Scientist: The target is a DUF6504 domain-containing protein from a Bacillota bacterium: MVEKIDEPVDVMAAFFGGRLVPRLFKWHGRRYAVKEVTSMWTDLEGQFRRYFYAVTTDAPNLYELVFSTKDLRWLLIKIYFD

The starting antibody Fv, with heavy (H:) and light (L:) chains each numbered sequentially, is: VH: QVQLVQSGAEVKKPGASVKVSCKASGYTFTDYAIHWVRQAPGQGLEWMGWINPNVGDTNYAQKFQGRVTMTRDTSISTAYMELSRLRSDDTAVYYCARALSGRDYLYSRIMGYWGQGTLVTVSS VL: DIQMTQSPSSLSASVGDRVTITCRASQSIYSALNWYQQKPGKAPKLLIYAASSLQSGVPSRFSGSGSGTDFTLTISSLQPEDFATYYCQQTVRLPFTFGQGTKVEIK

A model of the two together, with the target as the first chain:
Amino acid sequence: MVEKIDEPVDVMAAFFGGRLVPRLFKWHGRRYAVKEVTSMWTDLEGQFRRYFYAVTTDAPNLYELVFSTKDLRWLLIKIYFD
Amino acid sequence: QVQLVQSGAEVKKPGASVKVSCKASGYTFTDYAIHWVRQAPGQGLEWMGWINPNVGDTNYAQKFQGRVTMTRDTSISTAYMELSRLRSDDTAVYYCARALSGRDYLYSRIMGYWGQGTLVTVSS
Amino acid sequence: DIQMTQSPSSLSASVGDRVTITCRASQSIYSALNWYQQKPGKAPKLLIYAASSLQSGVPSRFSGSGSGTDFTLTISSLQPEDFATYYCQQTVRLPFTFGQGTKVEIK
């Protein structure tokens, strides 16, 4: 089951090798440590790039995050339930 | 009506290159990812890679890295897949496919609409 | 790469039968699984996405289930037009690999 969330989240991210990599996010009072970015994608919304990340965490689900360069904000957009 | 019309069949010798075209119509070309998939005769489907037409960014299956180039020409709504250093086991039908939806990462990974296929035969 | 293994490789069934095709991933793909139908000489057609979501225009006799590593495509009452090869595909991790296919033949 895939659930659409589309909620703002707080993200701790790092720049490594000129790439923005999410390391941890907080959602509904829980901290989720990112174990692996399994895939990435970019698109344009107008002139602003968005960066999509599918991540595994210490929880059993797959999480999709997006970072928008328009407003410099992160959203949790989808959860893929196991 | 979404249509993807591919270029015609090709016969190539080993060592050559082939460039297959995929002309899109019925939608805003730059909004939707284009995937490339091949199928050897009597065999299953093999994902080769995809391109985001608005930025030109690509991801290729590792197997094809270094031999495949995916491009597009937005002025004529056409995607291209070029495969170099052809061998006989590259004989296949090559398909382009458009993403199910354009503004969603989940749906970009789903191949909703397919071209008719292009047979590429590699023989000496 | 994530390996996708379908079972069976082929099957024969009669019109009206319930047909079940399974797809197993070598590691968890959560619910990121698509099913396609391909008839001879034709391009594949999307049936199911996100494990269980039915594509528009696909008959309701088709259904998908599963998550994690084990997935099932079910045809509740096989029709003559369902004579085709069926493929699963994962979309969690590049490359977005397909299963080897399951050929469904009418007895």
């Amino acid at each position: 089951m895939v659930e659409k969330i589309d909620e703002p989240v707080d993200v701790m991210a790092a720049f490594f090798g000129g790439r923005l990599v999410p390391r941890l996010f907080k959602w509904h009072g829980r901290r989720y440590a990112v174990k692996e970015v399994t895939s990435m994608w970019t698109d344009l919304e107008g002139q602003f790039r968005r960066y999509f990340y599918a991540v595994t965490t210490d929880a059993p689900n797959l999480y999709e995050l997006v970072f928008s360069t328009k407003d410099l904000r992160w959203l949790l957009i989808k959860i893929y339930f196991d | 009506q979404v249509q993807l019309v591919q270029s015609g069949a090709e016969v190539k010798k080993p060592g050559a290159s082939v460039k297959v075209s995929c002309k899109a119509s019925g939608y805003t070309f730059t909004d939707y990812a284009i995937h490339w998939v091949r199928q050897a005769p009597g065999q299953g489907l093999e994902w080769m890679g995809w391109i985001n037409p608005n930025v030109g960014d690509t991801n290729y299956a590792q197997k094809f890295q270094g031999r495949v180039t995916m491009t597009r020409d937005t002025s004529i709504s056409t995607a291209y897949m070029e495969l170099s250093r052809l061998r006989s086991d590259d004989t296949a039908v090559y398909y382009c496919a458009r993403a199910l939806s354009g503004r969603d990462y989940l749906y970009s990974r789903i191949m909703g609409y397919w071209g008719q296929g292009t047979l590429v035969t590699v023989s000496s | 790469d994530i390996q996708m293994t379908q079972s069976p490789s082929s099957l024969s069934a009669s019109v009206g039968d319930r047909v079940t095709i399974t797809c197993r991933a070598s590691q968890s793909i959560y619910s990121a699984l698509n099913w396609y139908q391909q008839k001879p000489g034709k391009a594949p057609k999307l049936l199911i996405y996100a494990a269980s979501s039915l594509q528009s225009g696909v008959p309701s006799r088709f259904s998908g289930s599963g998550s994690g590593t084990d997935f099932t495509l079910t045809i509740s009452s096989l029709q003559p037009e369902d004579f085709a090869t069926y493929y699963c595909q994962q979309t969690v991790r590049l490359p977005f690999t397909f299963g080897q296919g399951t050929k469904v033949e009418i007895k």

Colleague: All structures and binding effects here come from prediction, not from laboratory measurement.

Scientist: What does H:Asp57Trp do? This CDR-H2 aspartate hydrogen-bonds to target Thr42 and forms a salt bridge with target Arg49.

Colleague: It is predicted to be tolerated, with no real change, so the template stays. Tryptophan lies against target Met40, Trp41 and Thr42, while H:Arg103 comes near the like-charged target Arg50. The added packing may roughly offset the lost polar bonds.

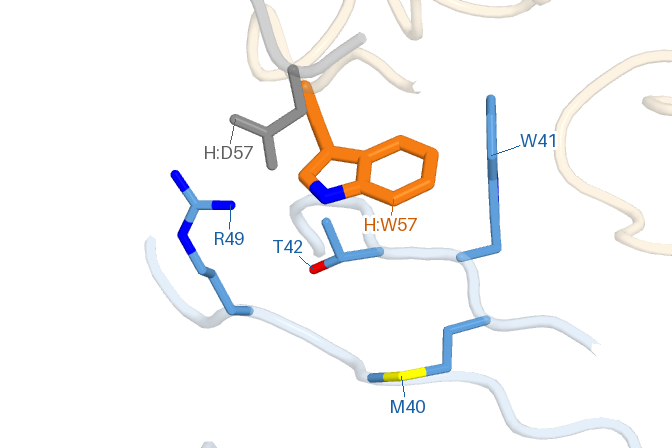
H:Asp57Trp beside target Met40, Trp41, Thr42 and Arg49, with the old side chain gray, the new one orange and the target blue. Each close-up shows one of several predicted models, with close polar atoms joined by dashes; a bond that most other predictions lack is treated as absent in the text.

Scientist: And H:Ser108Glu, in CDR-H3, where serine only grazes target Trp41?

Colleague: That design underperforms in silico, and the prediction cannot place it reliably. A longer, charged side chain may fit poorly beside the indole ring.

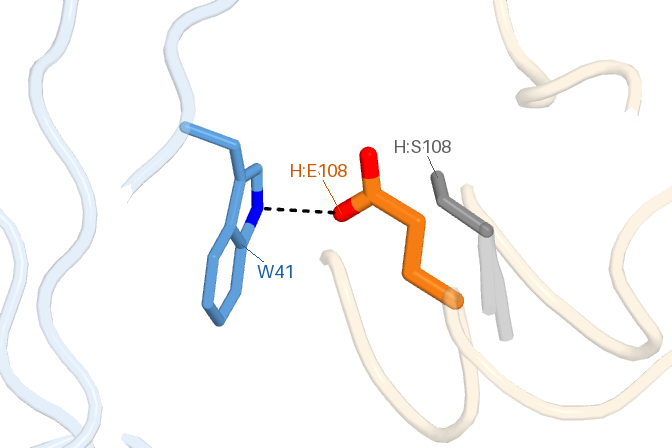
H:Ser108Glu next to target Trp41.

Scientist: Take L:Ser31Asp, L:Arg93Lys and L:Leu94Glu together. In CDR-L1, the serine touches target Met1 and bonds to the backbones of Met1 and Phe81. In CDR-L3, the arginine pairs with target Glu36 and rests on Thr38, which the leucine just brushes.

Colleague: This design is predicted to bind more tightly and becomes the template. L:Asp31 holds target Met1 but loses Phe81, and L:Lys93 keeps the salt bridge. L:Glu94 makes a backbone-to-backbone hydrogen bond with target Thr38 and also bonds to Ser39. Elsewhere, H:Asn59 and L:Tyr30 gain bonds to the target backbone, while L:Ala32 leaves target Tyr80. Better bonding along the target strand may explain the gain, though no substitution can be credited alone.

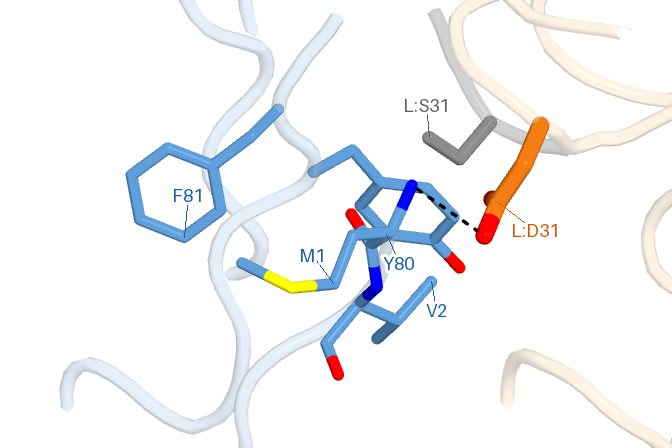
L:Ser31Asp with target Met1, Val2, Tyr80 and Phe81.

Scientist: What about H:Tyr105Phe, L:Tyr30Asn and L:Lys93Tyr? H:Tyr105, in CDR-H3, bonds to target Ser39 and Met40 and nestles among Trp41, Phe52, Tyr53, Ala54 and Glu64. L:Tyr30, in CDR-L1, bonds to the target's Pro60 backbone and covers Asn61, Leu62, Tyr80 and Phe81. The lysine pairs with target Glu36.

Colleague: The combination is predicted to be severely damaging, and no dependable complex emerges. It removes a hydrogen-bonding hydroxyl, a broad ring and a paired charge, any of which could matter.

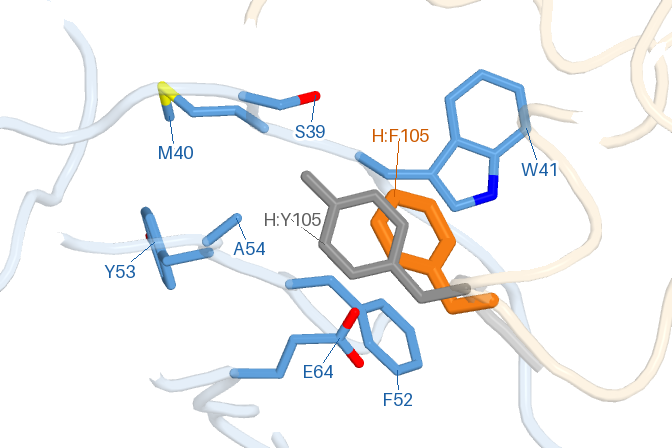
H:Tyr105Phe overlaid on the template's pose, amid target Ser39, Met40, Trp41, Phe52 and Glu64.

Scientist: Suppose L:Tyr30Asn comes with H:Trp50Phe, shrinking a CDR-H2 ring that sits against target Trp41?

Colleague: That is a far poorer predicted binder, with an uncertain placement. Both positions lose aromatic surface. Suspicion falls on the recurring L:Tyr30Asn, but neither design isolates it.

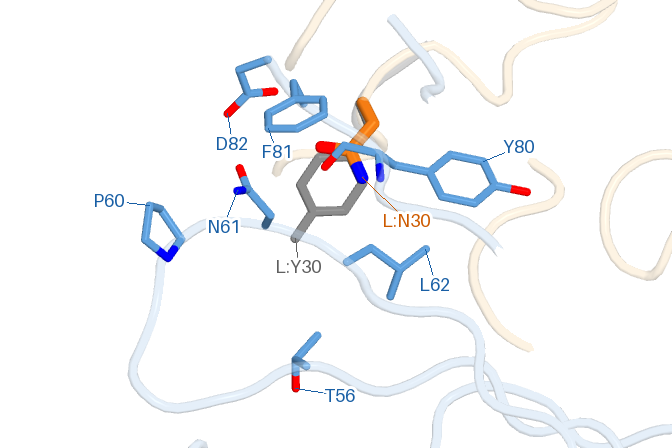
L:Tyr30Asn on the template's pose, near target Pro60, Asn61, Leu62 and Tyr80.

Scientist: How does H:Arg109Tyr fare? This CDR-H3 arginine forms a salt bridge with target Glu64 and a hydrogen bond with Tyr80.

Colleague: It is predicted to be very harmful, leaving no trustworthy binding mode. Tyrosine can hydrogen-bond, but it offers the glutamate no positive charge, which is the likely problem.

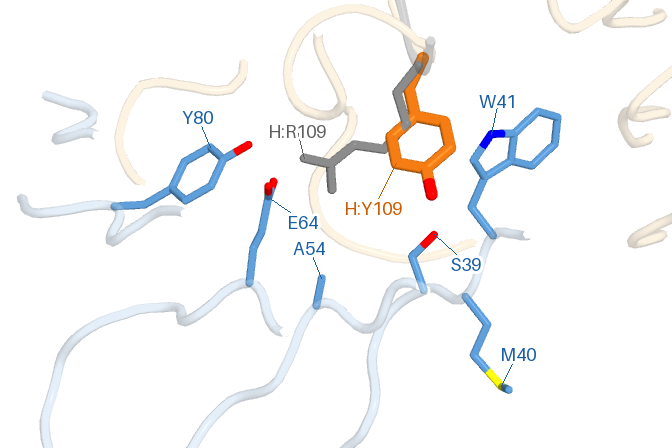
H:Arg109Tyr superimposed on the template's pose, facing target Glu64 and Tyr80.

Scientist: And L:Tyr30Val alone, replacing the ring that lies over target Asn61, Leu62, Tyr80 and Phe81?

Colleague: It underperforms badly in silico and finds no settled position. So losing this tyrosine is enough by itself, probably because valine is too short to span the patch.

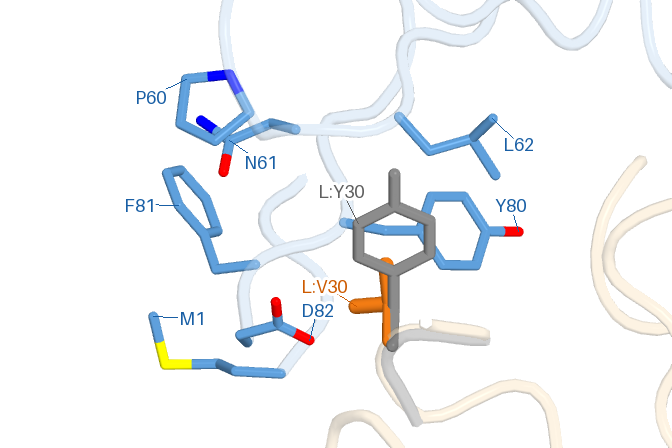
L:Tyr30Val in the template's pose, with target Asn61, Leu62, Tyr80 and Phe81.

Scientist: What happens with H:Asp104Tyr plus L:Lys93His? The CDR-H3 aspartate pairs with target Lys78, and the lysine with target Glu36.

Colleague: The design is predicted to bind much more weakly, and its docking is unreliable. Tyrosine is neutral and histidine mostly so, which plausibly costs both salt bridges. Their shares cannot be separated.

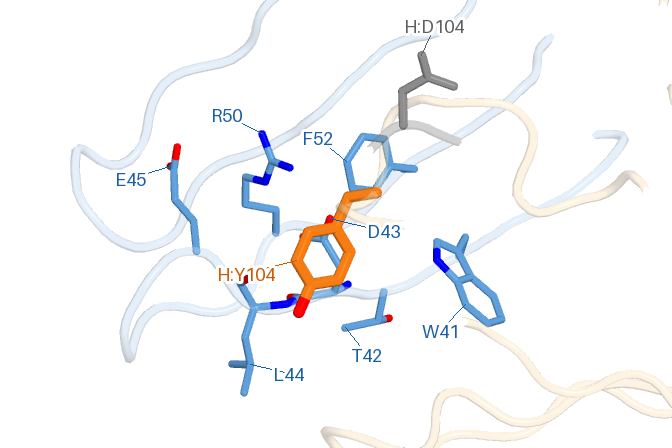
H:Asp104Tyr laid onto the template's pose, near target Trp41, Leu44, Arg50 and Phe52.

Scientist: Consider H:Arg109Val, at the arginine that holds target Glu64 and Tyr80.

Colleague: The prediction is a much poorer binder with no clear orientation. Valine has neither the reach nor the charge to serve those partners.

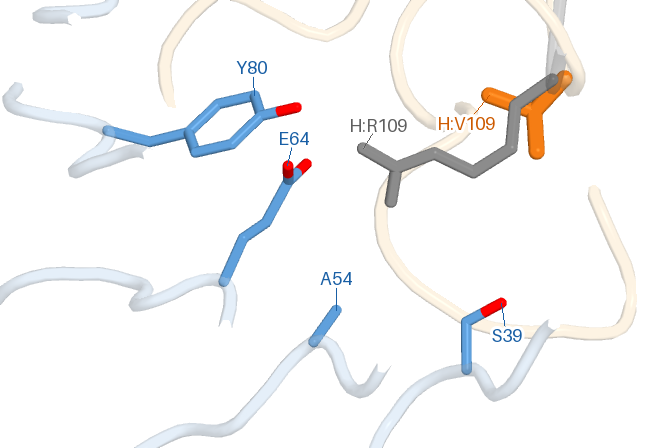
H:Arg109Val set in the template's pose, opposite target Glu64 and Tyr80.

Scientist: What of H:Ser108Asp, at the serine skimming target Trp41?

Colleague: It is predicted to be highly damaging, and the complex is left unresolved. Both acids fare poorly here, so negative charge or extra bulk may be unwelcome. The serine's faint contact does not explain so large a loss.

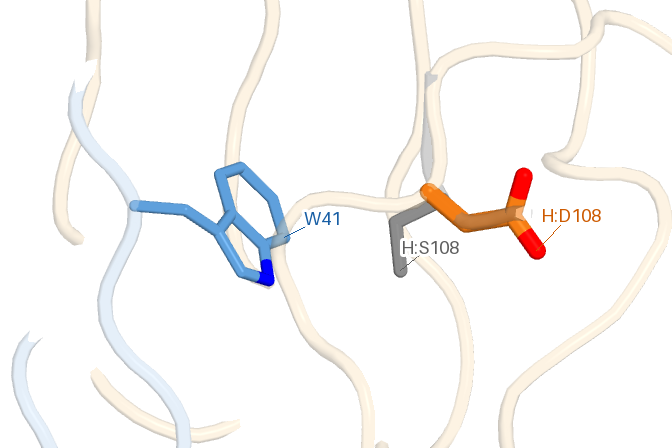
H:Ser108Asp mapped onto the template's pose, beside target Trp41.

Scientist: And H:Asn59Thr? That CDR-H2 asparagine hydrogen-bonds to the backbone of target Met40.

Colleague: It outperforms the template in silico and takes its place. Threonine gives up the bond and hardly meets Met40, but H:Val55 gains packing on target Asp43, H:Asp57 on Thr42 and H:Thr106's predecessor, leucine, on Val2. The benefit may be indirect, with the loops settling closer.

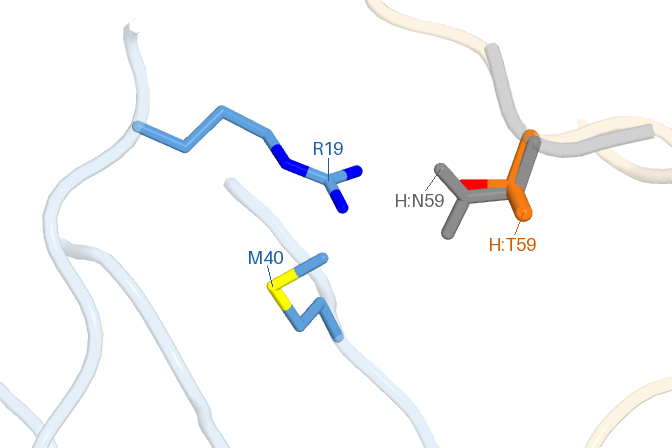
H:Asn59Thr with target Arg19 and Met40.

Scientist: How about H:Arg109Met, putting a long, flexible side chain where arginine bonds to target Glu64 and Tyr80?

Colleague: Binding is predicted to be far weaker, with no credible arrangement. Aromatic, short and long neutral replacements all lose heavily, suggesting that arginine's charged, hydrogen-bonding tip is what counts.

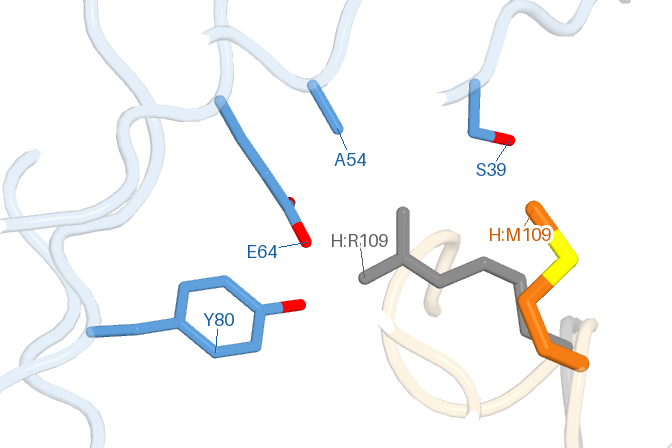
H:Arg109Met overlaid on the template's pose, by target Glu64 and Tyr80.

Scientist: Take H:Asn52Thr, H:Val55Ile and L:Glu94Ile. In CDR-H2, the asparagine touches target Trp41 and bonds to the Thr42 backbone, while the valine contacts Thr42, Asp43, Leu44 and Arg49. The glutamate bonds to target Thr38, Ser39 and Met40.

Colleague: Together they are predicted to be very harmful. H:Ile55 keeps the same neighbors, but H:Thr52 loses its hydrogen bond, and L:Ile94 retains its backbone bond to target Thr38 while dropping those to Ser39 and Met40. H:Tyr105 also slips off target Tyr53 and Ala54. The lost bonds along the strand are a plausible cause.

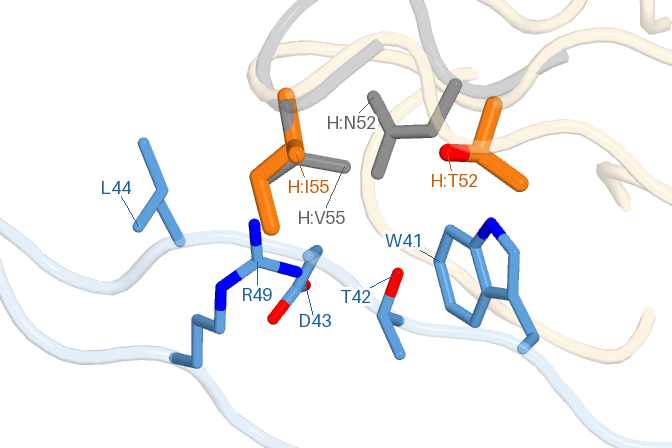
H:Val55Ile and H:Asn52Thr against target Trp41, Thr42, Asp43, Leu44 and Arg49.

Scientist: What do H:Leu106Ile and L:Asp31Tyr do? The CDR-H3 leucine rests on target Val2, Lys78 and Tyr80, and the aspartate bonds to the target's Met1 backbone.

Colleague: This design strongly underperforms in silico. H:Ile106 touches only target Tyr80. L:Tyr31 spreads over target Met1, Val2 and Tyr80 but loses the hydrogen bond, and L:Glu94 loses its bond to target Met40. The added aromatic packing apparently does not cover the losses.

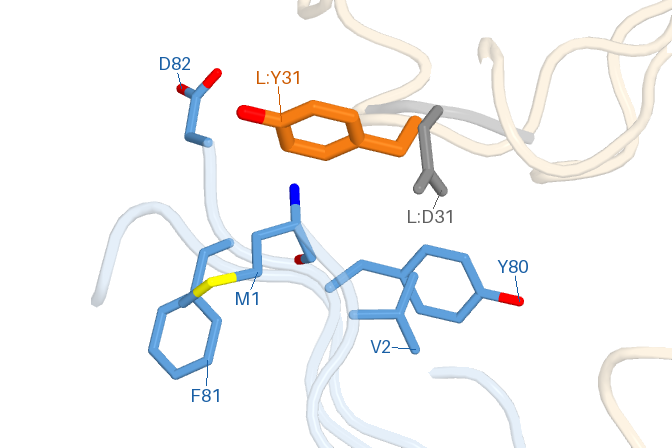
L:Asp31Tyr with target Met1, Val2 and Tyr80.

Scientist: And L:Tyr30Leu? The tyrosine bonds to target Pro60 and now lies across Asn61, Leu62, Tyr80, Phe81 and Asp82.

Colleague: It is a far poorer predicted binder, and where it sits is uncertain. Leucine fails to stand in, as valine does, so the patch seems to need tyrosine's broad ring or its hydroxyl beyond simple hydrophobicity.

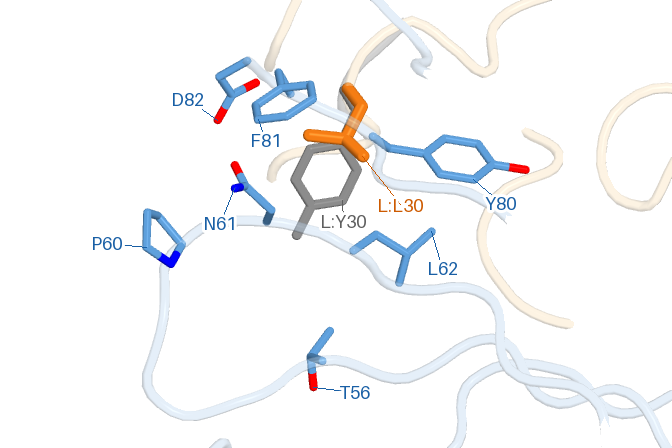
L:Tyr30Leu superimposed on the template's pose, near target Pro60, Asn61, Leu62, Tyr80 and Asp82.

Scientist: What about H:Leu106Thr with L:Val92Pro? The leucine contacts target Val2, Lys78 and Tyr80. The CDR-L3 valine touches target Leu62 and bonds through its backbone to Thr38.

Colleague: The pair is predicted to be advantageous and becomes the template. H:Thr106 stays against target Lys78 and Tyr80 and hydrogen-bonds to both, as well as to Glu64. L:Pro92 keeps the Thr38 bond but leaves Leu62. L:Ala32 regains target Tyr80, while L:Tyr30 loses its Pro60 bond. A small hydroxyl-bearing residue probably suits this polar cluster, and proline may stiffen its loop, but neither is tested alone.

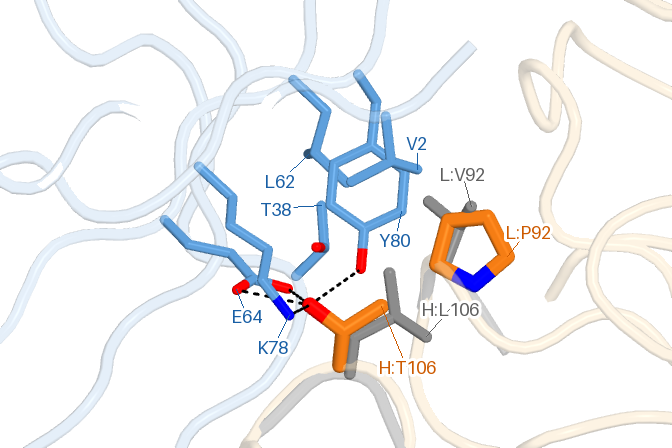
H:Leu106Thr and L:Val92Pro with target Thr38, Leu62, Glu64, Lys78 and Tyr80.

Scientist: Consider H:Asp104Tyr, L:Ser28Tyr and L:Asp31Gly. H:Asp104 pairs with target Lys78, while in CDR-L1 the serine bonds to target Asp82 and the aspartate to Met1.

Colleague: They are predicted to be severely damaging, and no convincing complex forms. All three disturb polar contacts. Both designs carrying H:Asp104Tyr lose heavily, which points to its salt bridge without proving the case.

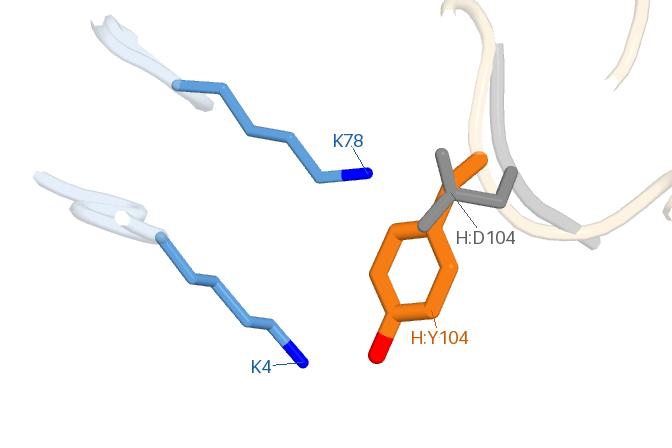
H:Asp104Tyr placed on the template's pose, near target Lys4 and Lys78.

Scientist: Which design comes out best overall?

Colleague: The template carrying H:Asn59Thr, H:Leu106Thr, L:Ser31Asp, L:Val92Pro, L:Arg93Lys and L:Leu94Glu. It is predicted to bind far more tightly than the starting antibody, with a confidently modelled interface. Its sequence is: VH: QVQLVQSGAEVKKPGASVKVSCKASGYTFTDYAIHWVRQAPGQGLEWMGWINPNVGDTTYAQKFQGRVTMTRDTSISTAYMELSRLRSDDTAVYYCARALSGRDYTYSRIMGYWGQGTLVTVSS VL: DIQMTQSPSSLSASVGDRVTITCRASQSIYDALNWYQQKPGKAPKLLIYAASSLQSGVPSRFSGSGSGTDFTLTISSLQPEDFATYYCQQTPKEPFTFGQGTKVEIK

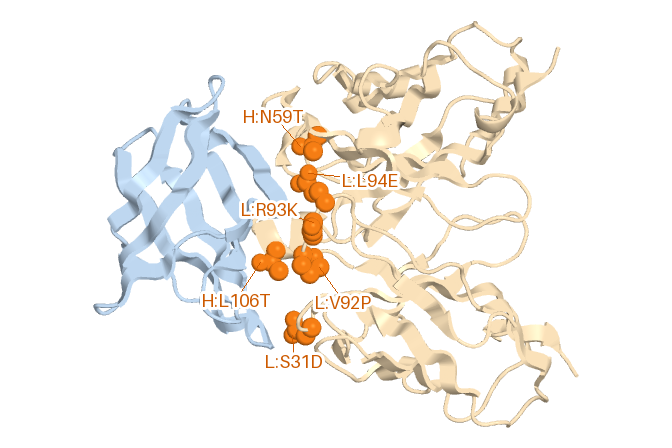
The whole final complex, with the target pale blue, the binder pale orange and side chains that differ from the start as orange spheres.

Scientist: So what does this target want from a binder?

Colleague: The predictions favor aromatic anchors on its strands, supported by matched charges and hydrogen bonds. The clearest preferences are for H:Arg109 facing target Glu64 and Tyr80, and L:Tyr30 covering target Asn61, Leu62 and Tyr80. H:Tyr105 and H:Trp50 against target Trp41, H:Asp104 opposite target Lys78, and a positive residue at L:93 opposite target Glu36 also look worth keeping, though that evidence comes from combined substitutions.

The favored designs add polar fit, with H:Thr106 among target Glu64, Lys78 and Tyr80, and L:Glu94 along target Thr38 to Met40. They keep H:Asn52 and L:Asp31 bonded to the target backbone. Threonine is preferred over asparagine at H:59, and H:57 accepts aspartate or tryptophan. The predictions argue against neutral residues at H:109, smaller aliphatic ones at L:30 and acids at H:108, and give no support for expecting a gain from trading polar bonds for hydrophobic bulk.